# Fitting a nanobody to an HPt domain-containing protein

How can a binder cover greasy side chains while satisfying the charged and polar groups around them? This largely helical site, on an HPt domain-containing protein from Achromobacter kerstersii, poses that problem by mixing leucine and methionine with aspartate, arginine and glutamine.

Target sequence: MKEKDPLEAGTSPSRPTALALDQDQNMASPDVTALVLPPRPEDRERRHEQRVRMISDLTAADPARIRTLASAFVKANDVDKQQLRRLHDNGDRLALRQLAHRIKGAAQMMGDTQLVAHCTALGAACIDSKASPFTLTRCVHNMEDAMREFGESCERMAQEADGPPP

Starting nanobody: EVQLVESGGGLVQAGGSLRLSCVASGITLSGNVIAWYRQPPGNERDWVATIGIIVTKYADSVKGRFTVSRDNAKNTLYLQMNSLEPEDTATYYCWDIMSNIWGQGTLVTVSS

Modelled complex:
Amino acid sequence: MKEKDPLEAGTSPSRPTALALDQDQNMASPDVTALVLPPRPEDRERRHEQRVRMISDLTAADPARIRTLASAFVKANDVDKQQLRRLHDNGDRLALRQLAHRIKGAAQMMGDTQLVAHCTALGAACIDSKASPFTLTRCVHNMEDAMREFGESCERMAQEADGPPP
Amino acid sequence: EVQLVESGGGLVQAGGSLRLSCVASGITLSGNVIAWYRQPPGNERDWVATIGIIVTKYADSVKGRFTVSRDNAKNTLYLQMNSLEPEDTATYYCWDIMSNIWGQGTLVTVSS
Repeated sequence: MKEKDPLEAGTSPSRPTALALDQDQNMASPDVTALVLPPRPEDRERRHEQRVRMISDLTAADPARIRTLASAFVKANDVDKQQLRRLHDNGDRLALRQLAHRIKGAAQMMGDTQLVAHCTALGAACIDSKASPFTLTRCVHNMEDAMREFGESCERMAQEADGPPP
Repeated sequence: EVQLVESGGGLVQAGGSLRLSCVASGITLSGNVIAWYRQPPGNERDWVATIGIIVTKYADSVKGRFTVSRDNAKNTLYLQMNSLEPEDTATYYCWDIMSNIWGQGTLVTVSS
């Protein structure tokens, strides 16, 4: 079939082997660049379910806490997306790296392995003297897409937590 | 207003232990999700651990060595750090995710 099981994140230990797989090691380009391929659409719902499970674990599955926490993530994510664009427009690679690292930590906490990979790729591009401005722009765009999917998951969770229980 | 104040940092030899505190005001810790982060000298902030309502999660690099706990009567979060390594040298911060408030940090230095 497809390969394997990609890694688990958060409460479920996992490792996506690179697909790449074999990589992490032998790459001429950064390992993370190889991991930033567009995510498969058929896995979108699985990624959402993983995010739901992580937020449910943190909130003891309490609908009011889920709504509050998911809403806080939507708000923070919107602010961070705006800052990402501003820092890129200003060419401030150091601040971009710092922002990517902060967002990576939150993504690790939530087990969002896709967002972790894109944050890592952007951070690497910010310090790579051989990375072109075109490469940096692609990393920023890819990270924005990953952040949008994360935000959409959080919006879904907050909306679903508003309804009456089944 | 929400305020978080870290304390307990200091100099410790490799293999040693240290306990950090994060005292909260303006929120009740038992109802919130709080994280520990650290910033090594010259580097960016890295996630260390998060205490949720029921579940606590740890970064792989500290799992088994660090433990988060809380004292609800004192509205205080603790980070117990055992088997410290020089790579654990950093300024440690607590962060309330819902209010997006960070503490000022407490410095931990682990000597070889």

All structures and verdicts here come from computation, not from measured binding. Numbering is sequential along each chain, rather than by an antibody scheme. Residues belong to the nanobody unless marked as the target's. Each trial mutates the running best and is compared with it.

## Trial 1: G52Y

Problem: G52, in CDR2, only grazes target L58. Is G52Y a predicted gain or loss for binding?

Solution: Seemingly a large loss, so it is dropped. No reliable binding arrangement emerges. Tyrosine may be too bulky for a place occupied by glycine, which has no side chain.

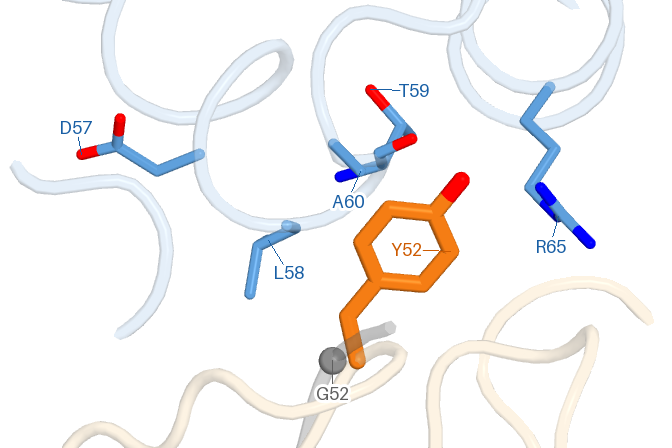
G52Y laid onto the earlier pose near target L58, T59 and R65, with the old side chain gray, the new orange and target residues blue. In every panel, a dashed line is a polar contact in that particular model; the description keeps to bonds found in a majority of the models.

## Trial 2: V55I

Problem: V55, in CDR2, rests against target D57. Is V55I predicted to be better, worse or a tie?

Solution: A tie, so valine stays. Isoleucine also reaches target L58, but the added hydrophobic contact brings no clear benefit.

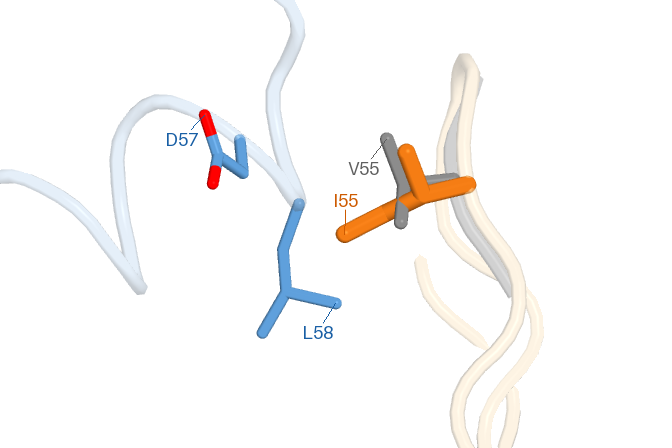
V55I beside target D57 and L58.

## Trial 3: K57R

Problem: K57, in CDR2, touches target M54 and L58 and forms a salt bridge with target D57. Does K57R raise predicted affinity?

Solution: Yes, and it becomes the running best. In a shifted pose, arginine keeps those contacts and hydrogen-bonds to the backbone of target M54. Its guanidinium group offers more hydrogen-bond donors than lysine's amine, which probably helps.

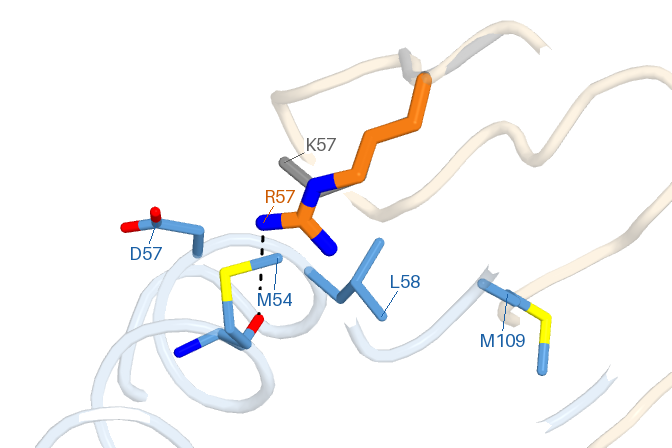
K57R near target M54, D57 and L58, with the old binder laid onto the new pose.

## Trial 4: V55R

Problem: V55 now meets both target D57 and L58. What does V55R do to the modelled strength of the complex?

Solution: It weakens it, so valine remains. The pose moves, and arginine forms a salt bridge with target D57 but loses target L58. The charge pair apparently cannot replace compact hydrophobic packing.

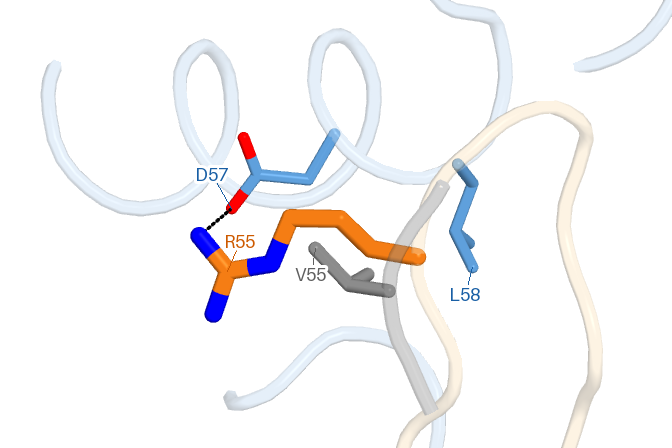
V55R beside target D57 and L58.

## Trial 5: I54R and V55I

Problem: In CDR2, I54 lies against target A60, and V55 against target D57 and L58. Does combining I54R with V55I hurt predicted binding?

Solution: No, it helps, and both are carried forward. The pose shifts: R54 keeps target A60 and forms a backbone-to-backbone hydrogen bond with target D57, while I55 adds target M54. V33 gains target L58, and M98 gains target L69. R57 leaves target L58 and trades its backbone bond from target M54 to target Q108. V55I tied earlier on a different background, so credit cannot be assigned cleanly.

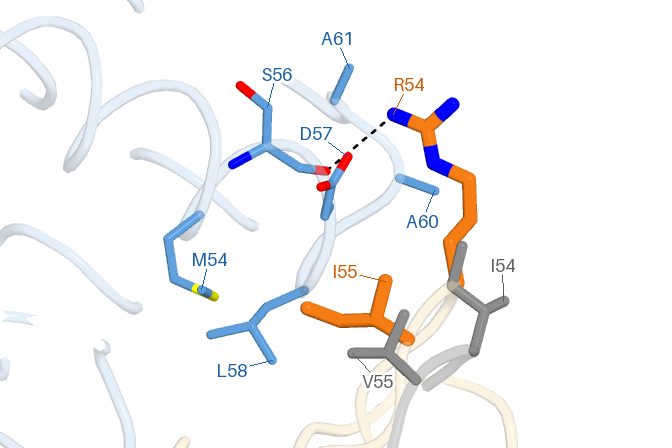
I54R and V55I near target M54, D57, L58 and A60.

## Trial 6: R57K

Problem: R57 touches target M54 and hydrogen-bonds to the backbones of target Q108 and M109. Would you expect R57K to be a gain or a loss?

Solution: Seemingly a loss, and arginine stays. In an altered pose, lysine touches target M54 and M109 but makes neither hydrogen bond, and R54 loses its backbone bond. Positive charge alone appears insufficient.

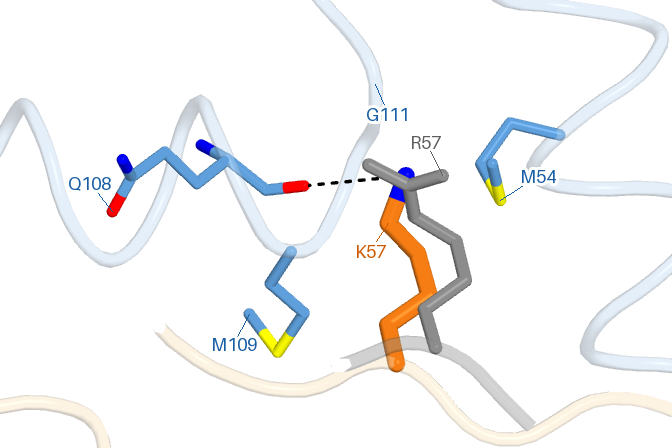
R57K near target M54, Q108 and M109.

## Trial 7: I55H

Problem: I55 nestles against target M54, D57 and L58. Which prediction fits I55H: better, worse or tie?

Solution: Much worse, so it is discarded. Histidine retains only target D57, while R54 loses its backbone bond and E44 loses target Q98. A flat, polar ring probably suits the methionine and leucine poorly.

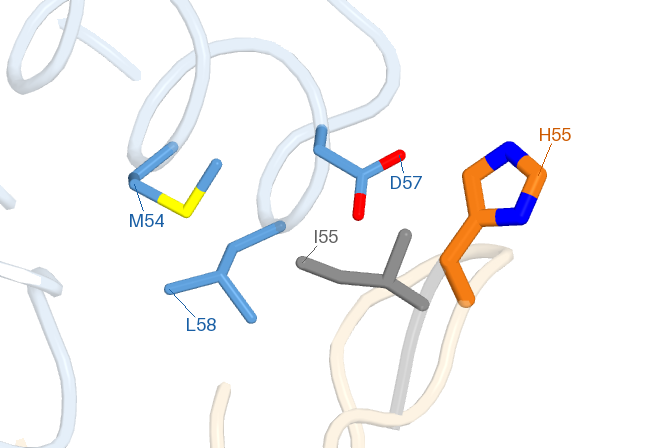
I55H beside target M54, D57 and L58.

## Trial 8: M98W

Problem: M98, in CDR3, lies along target R65, T68 and L69. Is M98W predicted to increase affinity?

Solution: No, predicted affinity falls sharply, and methionine stays. The variant cannot be placed confidently on the target. Rigid tryptophan may not fit where flexible methionine adapts to the helix.

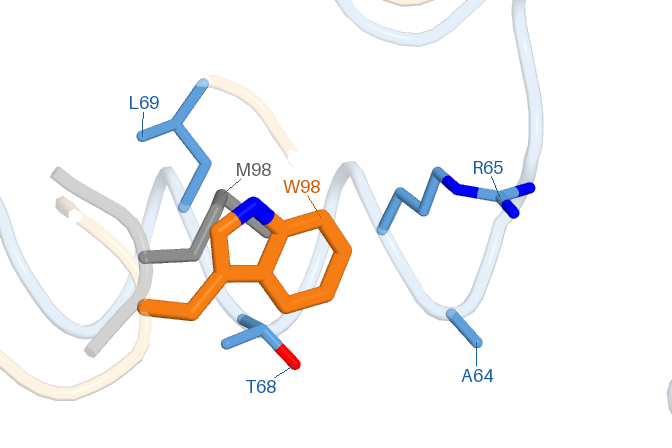
M98W near target R65, T68 and L69.

## Trial 9: T50I

Problem: T50, in CDR2, contacts target M109. How does T50I affect the complex's predicted strength?

Solution: It strengthens it, giving a new running best. Isoleucine touches both target L58 and M109. Replacing threonine's hydroxyl with hydrocarbon likely suits these two greasy neighbours.

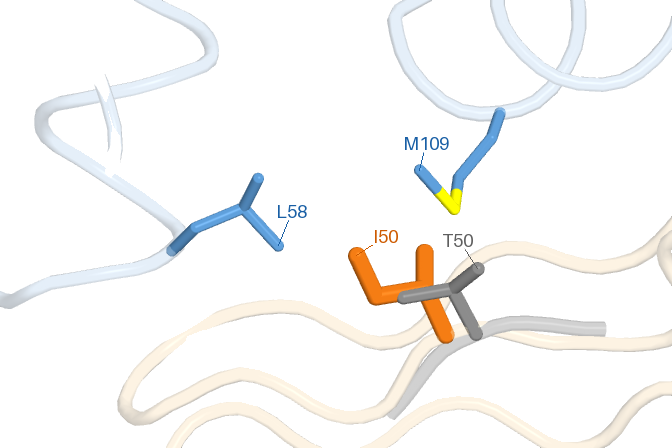
T50I beside target L58 and M109.

## Trial 10: I50Q and I55P

Problem: I50 meets target L58 and M109, and I55 meets target D57 and L58. Do I50Q and I55P together hurt predicted binding?

Solution: Yes, severely, and neither is kept. No dependable pose is found. Glutamine brings polarity to a greasy patch and proline constrains the backbone, so either could be responsible.

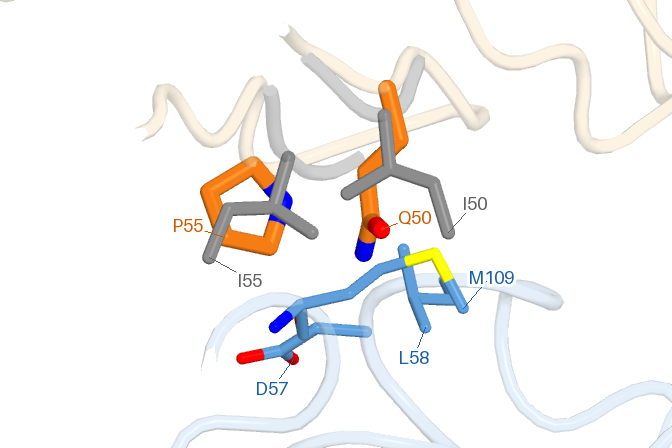
I50Q and I55P laid onto the earlier pose near target D57, L58 and M109.

## Trial 11: I53F and R54L

Problem: In CDR2, I53 contacts target L58, T59, A60 and R65, and R54 contacts target D57 and A60. Their backbones hydrogen-bond to those of target L58 and D57, respectively. Is I53F with R54L a predicted gain or loss?

Solution: Seemingly a loss, so both are dropped. These contacts all survive, but G31 loses its backbone hydrogen bond to target R65. That may matter, as may removing a positive charge near target D57; the mutations are not separated.

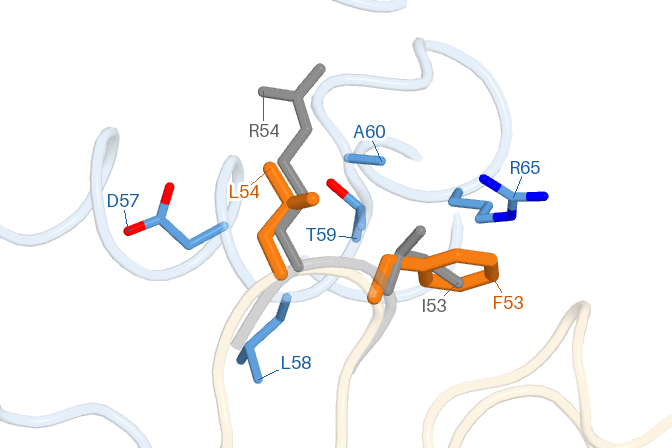
I53F and R54L near target D57, L58, A60 and R65.

## Trial 12: I55L and R57N

Problem: I55 touches target D57 and L58, while R57 touches target M54 and bonds to the backbones of target Q108 and M109. Is I55L with R57N computed to be better, worse or tied?

Solution: Far worse, and the running best stands. The pose changes, and L55 adds target M54, but N57 keeps only the bond to target Q108. I53 loses its packing against target L58, despite new links from E44 to target R102 and D60 to target Q108. Asparagine may be too short, though leucine could share the blame.

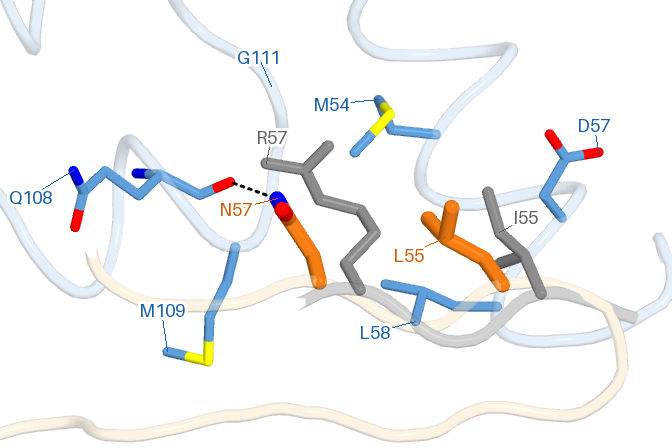
I55L and R57N near target M54, L58, Q108 and M109.

## Trial 13: S30K

Problem: S30, in CDR1, has no lasting contact with the target. Does S30K improve predicted affinity?

Solution: No, it is essentially unchanged, and serine stays. Lysine makes no steady contact either, which likely explains the tie.

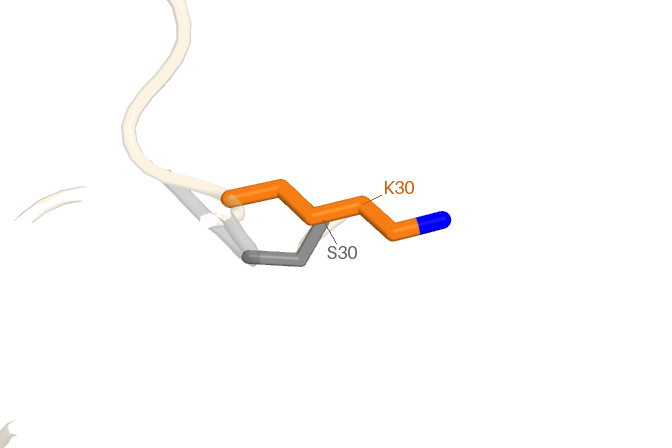
S30K, with no target residue close enough to draw.

## Trial 14: G31N and G52Y

Problem: The backbone of G31, in CDR1, hydrogen-bonds to target R65, and G52 brushes target L58. What do G31N and G52Y do to the complex's modelled strength?

Solution: They weaken it greatly, and both glycines stay. In a shifted pose, Y52 meets target L58 and T59 and hydrogen-bonds to target R65, which N31 only skims. I53 loses target L58 and T59, including its backbone bond. Together with trial 1, this suggests that tyrosine disrupts CDR2's fit.

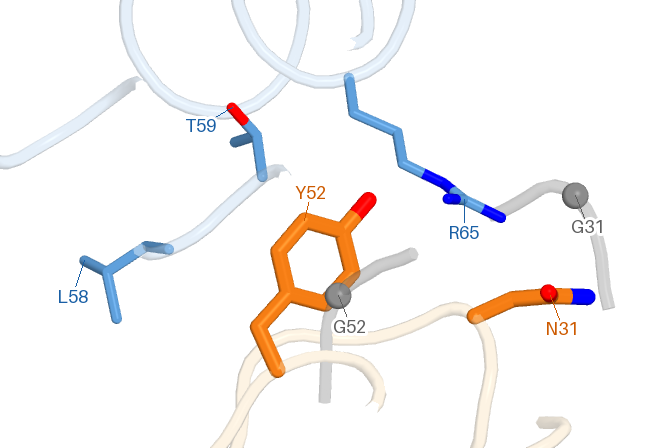
G31N and G52Y near target L58, T59 and R65.

## Trial 15: S30K, I53V, I97V and S99N

Problem: I53 contacts target L58, T59, A60 and R65, and I97, in CDR3, contacts target L69 and M109. S30 and S99 have no steady partners. Do S30K, I53V, I97V and S99N together hurt predicted binding?

Solution: No, they help, and all are carried forward. V53 releases target R65 but keeps its backbone bond. V97 trades target M109 for target F73, while W95 picks up target M109. K30 just brushes target R65, and N99 remains unengaged. The smaller valines may seat the loops better, but no mutation is isolated.

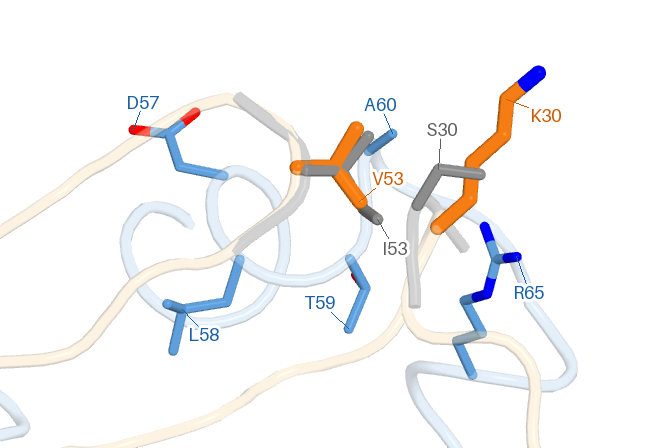
I53V and S30K near target L58, T59, A60 and R65.

## Trial 16: R57E

Problem: R57 still touches target M54 and bonds to the backbones of target Q108 and M109. Is R57E a gain or a loss for predicted binding?

Solution: Seemingly a large loss, so arginine stays. Glutamate keeps only target M54, and V97 loses target F73. A carboxylate cannot donate hydrogen bonds to backbone carbonyls, which probably explains much of the drop.

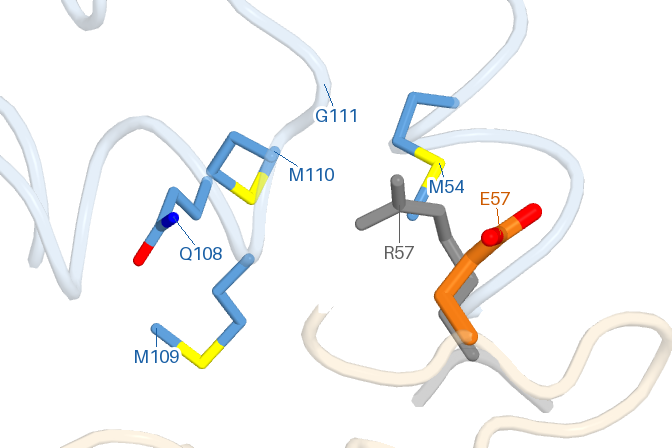
R57E near target M54, Q108 and M109.

## What this target wants

The overall best comes from trial 15, with a confidently modelled interface and far better predicted binding than the start. It carries S30K, T50I, I53V, I54R, V55I, K57R, I97V and S99N.

Final nanobody: EVQLVESGGGLVQAGGSLRLSCVASGITLKGNVIAWYRQPPGNERDWVAIIGVRITRYADSVKGRFTVSRDNAKNTLYLQMNSLEPEDTATYYCWDVMNNIWGQGTLVTVSS

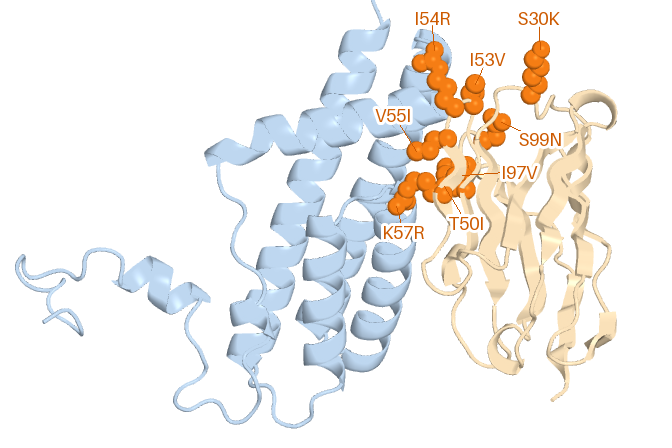
The final complex, with the target pale blue, the binder pale orange and side chains that differ from the start as orange spheres.

The predictions favor aliphatic side chains around target L58 and M109: isoleucine at 50, and valine or isoleucine at 55. They favor arginine at 57, where it can hydrogen-bond to the target backbone. V53 and R54 pair their backbones with target L58 and D57, while V97 and M98 cover target L69 and its neighbours. Framework residues E44, D46 and W47 contact the target's Q98 to M109 stretch, but are untested.

The predictions argue against bulky aromatics at 52 and 98, arginine or histidine at 55, and lysine or especially glutamate at 57. Extra contacts do not guarantee a gain, particularly when CDR2's backbone hydrogen bonds are lost.